The target is demethylmenaquinone methyltransferase from Blattabacterium. Its binding site is a largely hydrophobic surface, formed mainly by helices and loops and dotted with lysines.

Target sequence: MKKDSDSLYSKEKKLKNMFDHIAHKYDLINRILSFGIDLIWRKKTIHLLCKFNKKKVQKILDLATGTGDIAILLANKFKHAFITGLDPSDKMIKIAKQKIKNNFFEKRVQIIQGYSQNIPFQNETFDIVTIAFGIRNFQYIHDSVREIYRILKPSGILVILEFSKPSNYWIKKIYYFYFHLVKKIGNFISKNHFAYNYLKESILSFPYCNRKMNKLLKYHKFDTIHIQKLTFGIVSLYFFKKKNDKIHFYNI

Starting design, a 90-residue minibinder with four helices: SSLDALEAFLDRMDQHQDEPVDVTPDDIEEFDDTLEQILDLVESFDINDPDDMRELNRLVGRLERILRRSGNQGGVGFIQMLVAMFLATQ

Binder helix 1 lies against target Ile37, Ile40 and Phe232, helices 2 and 3 gather around target Trp170 and Ile174, and helix 4 spans both patches. All structures and outcomes here are computed predictions, untested by experiment.

In round 1, the binder mutation p.Met13Arg ranks lower than the starting design. Met13 rests against target Phe232, whereas the arginine variant cannot be reliably placed on the target. A charged group is probably a poor substitute for methionine in this nonpolar contact.

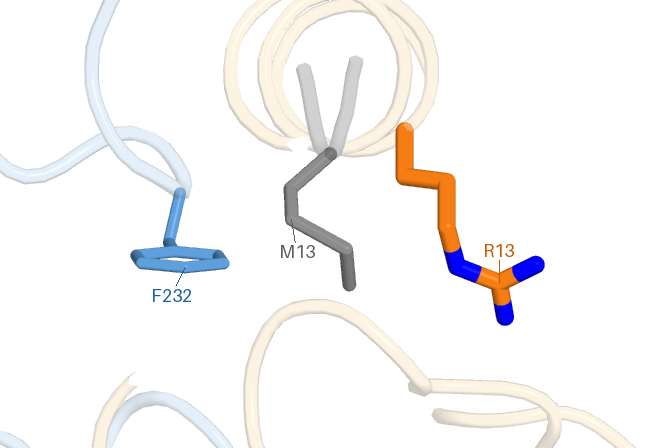
The p.Met13Arg variant is laid onto the earlier pose beside target Phe232, with the old side chain gray, the new one orange and the target blue. The close-ups each come from a single predicted structure, whose polar contacts are dashed; the text counts only contacts that most of the models share.

Round 2 pairs p.Leu39Phe with p.Ile79Gln and comes out behind in the prediction. Originally, binder Leu39 touches target Phe177 and His180 and hydrogen-bonds through its backbone to Lys184, while binder Ile79 meets target Ile174. The variant has no dependable pose. Extra bulk at 39, added polarity at 79, or both could be responsible.

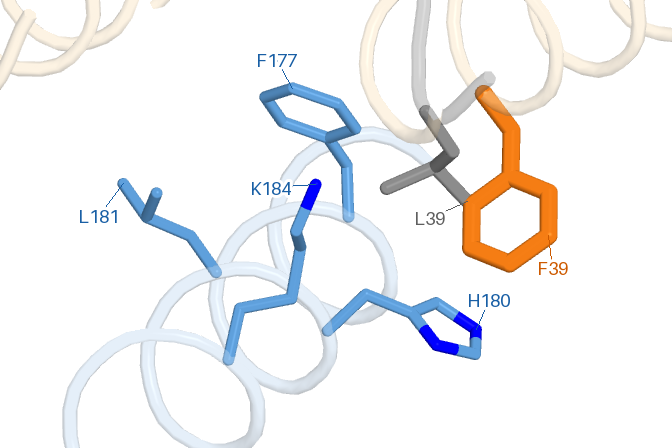
The mutation p.Leu39Phe is shown with target Phe177, His180, Leu181 and Lys184.

With p.Ile28Phe, round 3 ranks about level with the starting design, which remains the running best. The ring keeps isoleucine's contact with target Tyr169 and also reaches Trp170, while binder Asn72 picks up target Ile171. Touching more of the target does not necessarily improve a design.

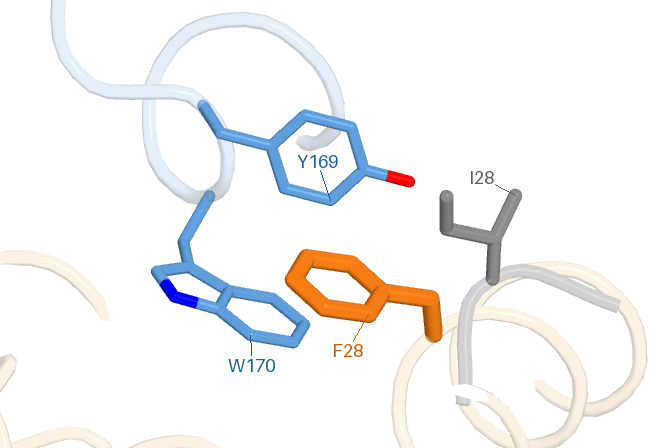
Target Tyr169 and Trp170 appear beside p.Ile28Phe.

Round 4 combines p.Asp22Thr and p.Gly74Ala, ranks far higher and becomes the running best. Binder Asp22, in a loop, has no lasting target contact, but Thr22 hydrogen-bonds through its backbone to target Trp170, and binder Val21 now settles against that tryptophan. In helix 4, alanine only grazes target Ile171 and Phe232, as glycine does. Threonine may reshape the loop and alanine may steady the helix, but their effects cannot be separated.

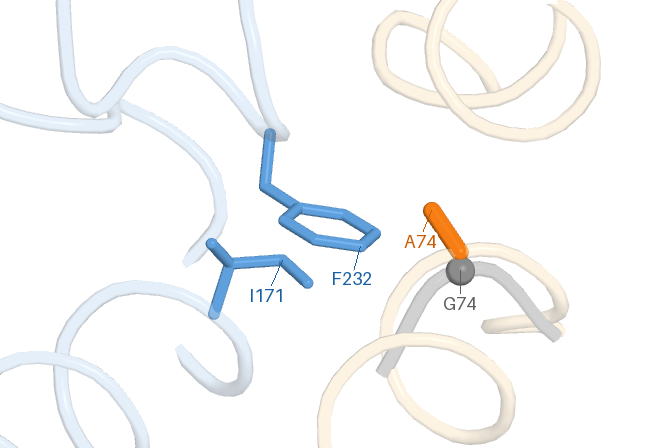
The mutation p.Gly74Ala is drawn with target Ile171 and Phe232.

In round 5, p.Leu82Phe ranks lower than the new running best. Leu82, in binder helix 4, contacts target Tyr178. Phenylalanine keeps that contact and adds target Ile174, but binder Leu67 loses its hold on the same isoleucine, suggesting that the ring disturbs neighboring packing.

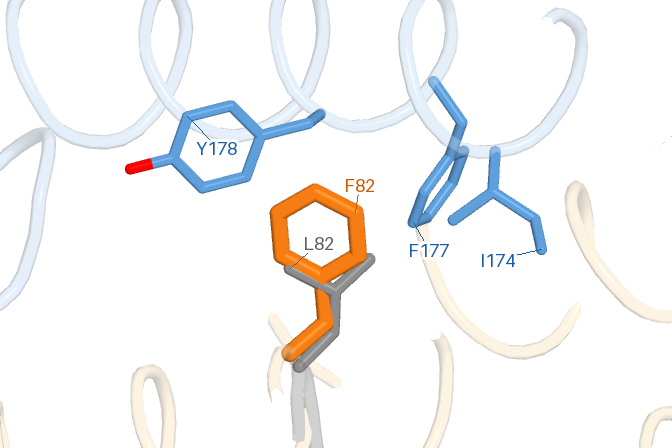
Target Ile174, Phe177 and Tyr178 are shown around p.Leu82Phe.

Round 6 tries p.Leu82Gly, which comes out far behind. The side chain that meets target Tyr178 is gone, and no convincing complex emerges. Glycine probably leaves a cavity and loosens the helix. With both a larger and a smaller residue ranking lower, leucine appears well sized for this position.

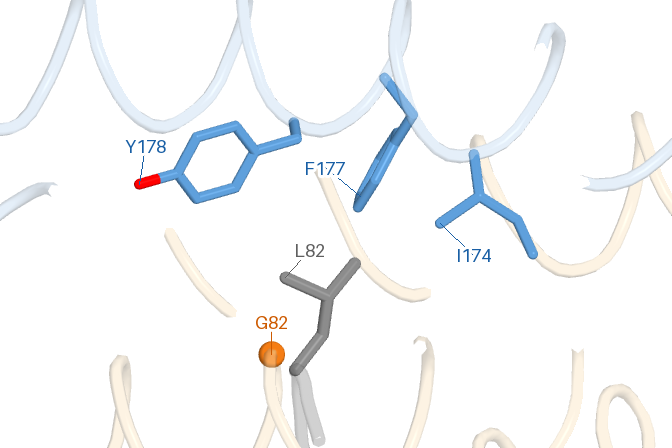
The mutation p.Leu82Gly appears with target Ile174, Phe177 and Tyr178.

The round 7 mutation, p.Leu67Arg, ranks far lower. From binder helix 3, Leu67 nestles against target Trp170 and Ile174; with arginine, the binder's placement becomes uncertain. The likely cost is burying a charge in a hydrophobic cluster.

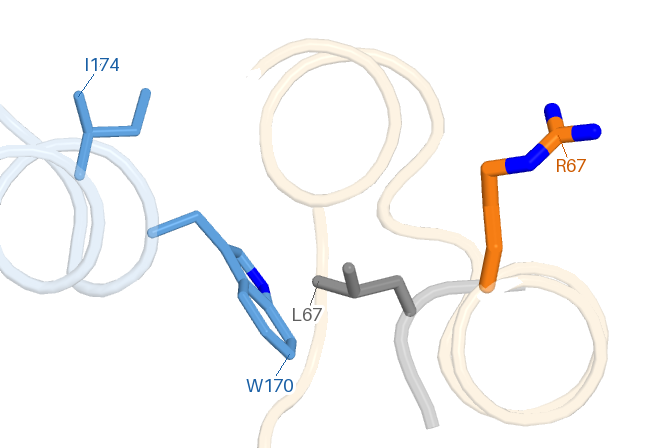
Target Trp170 and Ile174 are drawn beside p.Leu67Arg.

Round 8 introduces p.Leu6Ile and p.Gln17Tyr in helix 1 and roughly ties with the running best, so neither is kept. Binder residue 6 retains target Ile40 but loses Ile37. Binder Gln17 touches target Lys229 and hydrogen-bonds to the backbone of Lys229 and Gly233. Tyrosine instead hydrogen-bonds to target Ser167 and lies across Asn168, Ile171, Lys229, Phe232 and Gly233. Gains and losses may cancel, or both mutations may matter little.

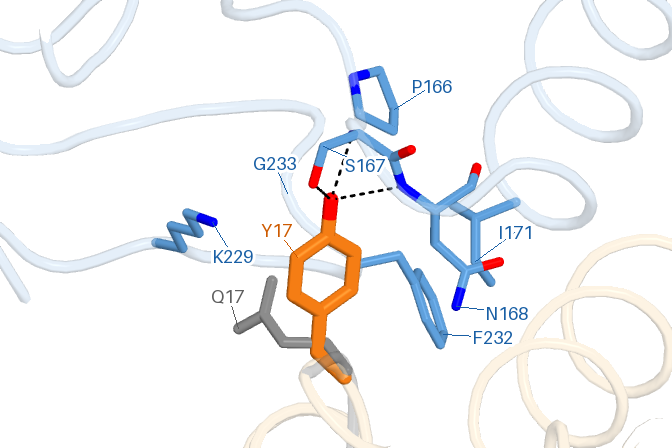
The mutation p.Gln17Tyr is shown among target residues including Ser167, Asn168, Lys229 and Gly233.

Together, p.Phe78Leu and p.Met81Trp come out behind in round 9. Binder Phe78 reaches target Ile171, Ile174, Tyr175, Phe232 and Ile234, and leucine gives up Tyr175 and Ile234. Binder Met81 sits against target Ile37 and Phe232, whereas tryptophan merely brushes Phe35 and Ile37. Although binder Leu82 gains target Phe35, the packing of helix 4 seems poorer overall, through either mutation or both.

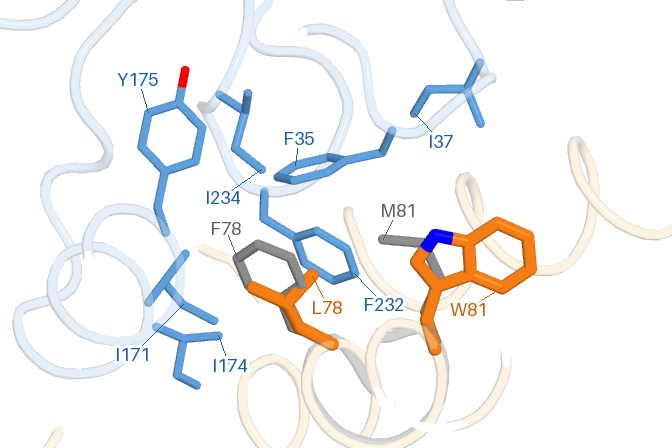
Both p.Phe78Leu and p.Met81Trp appear with target residues including Phe35, Ile37, Tyr175, Phe232 and Ile234.

In round 10, p.Phe9Leu ranks lower. Phe9, in binder helix 1, only skims target Phe232, and leucine makes no persistent target contact. So small a difference does not readily explain the result.

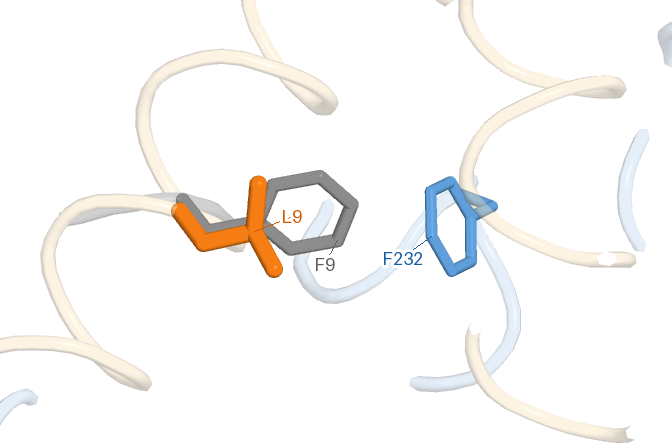
Target Phe232 is shown with p.Phe9Leu.

Round 11 brings p.Asp14Phe, which falls far behind in the prediction. Binder Asp14 touches target Leu230 and hydrogen-bonds to the backbone of Thr231 and Phe232. A phenylalanine side chain cannot make these bonds, and the variant finds no reliable pose. The aspartate probably anchors helix 1 to this target loop.

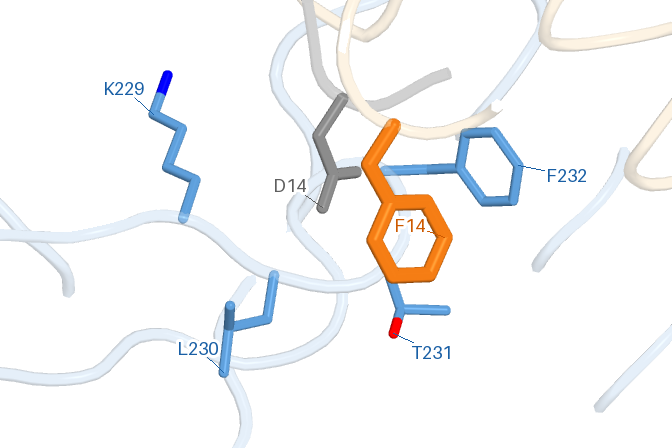
The mutation p.Asp14Phe is drawn with target Lys229, Leu230, Thr231 and Phe232.

With p.Met81Leu, round 12 comes out ahead and supplies the new running best. In helix 4, leucine keeps methionine's contact with target Phe232 but loses Ile37, so the contacts alone do not account for the gain. A less flexible side chain that favors helices may cost less to hold in place.

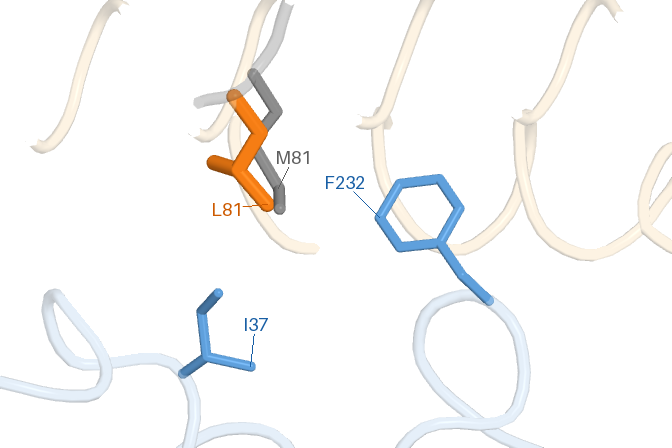
Target Ile37 and Phe232 appear alongside p.Met81Leu.

In round 13, p.Asn72Ser ranks higher and is carried forward. In a binder loop, Asn72 hydrogen-bonds to target Asn168 and leans on Trp170. Serine retains only the tryptophan contact, and binder Ser70 also loses a hydrogen bond to Trp170. These losses leave the improvement unexplained, though a smaller residue may suit the loop.

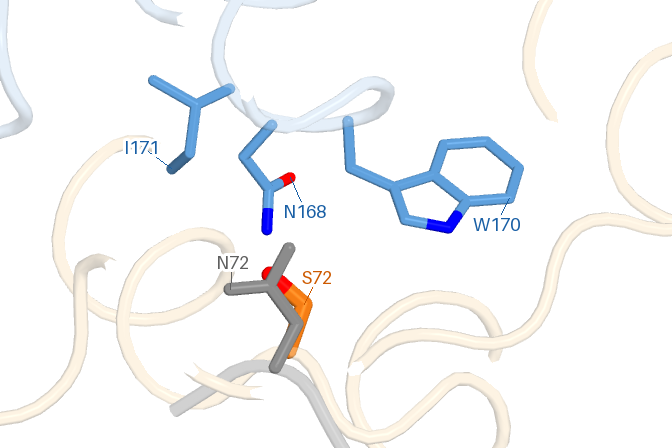
The mutation p.Asn72Ser is shown with target Asn168, Trp170 and Ile171.

Round 14 tests p.Leu67Met, which ranks about the same and leaves the running best unchanged. Like leucine, methionine contacts target Trp170 and Ile174. Binder Phe9, Leu10 and Ile66 gain contacts with target Phe232, Thr231 and Trp170, respectively, while binder Val21 and Thr22 lose theirs around Trp170. Set beside the arginine result, this suggests that position 67 needs hydrophobic character more than an exact shape.

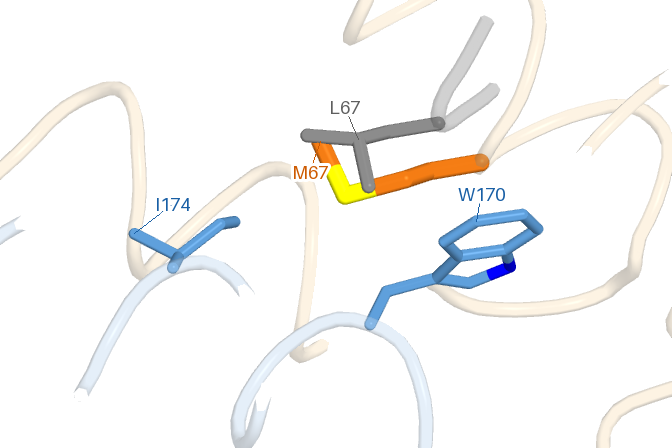
Target Trp170 and Ile174 are shown beside p.Leu67Met.

The best design overall comes from round 13. It carries p.Asp22Thr, p.Asn72Ser, p.Gly74Ala and p.Met81Leu, ranks far higher than the start and has a confidently predicted interface.

Final sequence: SSLDALEAFLDRMDQHQDEPVTVTPDDIEEFDDTLEQILDLVESFDINDPDDMRELNRLVGRLERILRRSGSQAGVGFIQLLVAMFLATQ

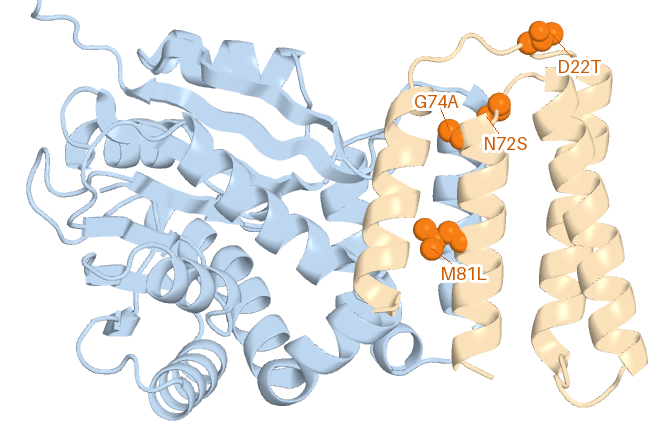
The final complex shows the target in pale blue and the binder in pale orange, with side chains that differ from the start as orange spheres.

For this target, the predictions favor a closely fitted hydrophobic face with a few well-placed polar groups. Binder Phe31 and Leu67 cover target Trp170 and Ile174, with methionine also acceptable at 67. Aromatic Phe78 on the binder bridges target Ile174 and Phe232, and binder Leu10 and Met13 add nonpolar contact with that phenylalanine. Leucine is favored at 82, against target Tyr178, and at 81, where it meets target Ile37 in the final complex. Phenylalanine is preferred to leucine at 9.

The predictions also favor aspartate at binder position 14 to engage the target backbone, serine at 72, and threonine at 22 together with alanine at 74. Binder Asp11, Asp32 and Glu43 form modelled salt bridges with target Lys44, Lys173 and Lys184, though their importance is untested. The changes to avoid are arginine at 13 or 67, an aromatic ring at 14, glycine or phenylalanine at 82, and the pairs p.Leu39Phe with p.Ile79Gln and p.Phe78Leu with p.Met81Trp.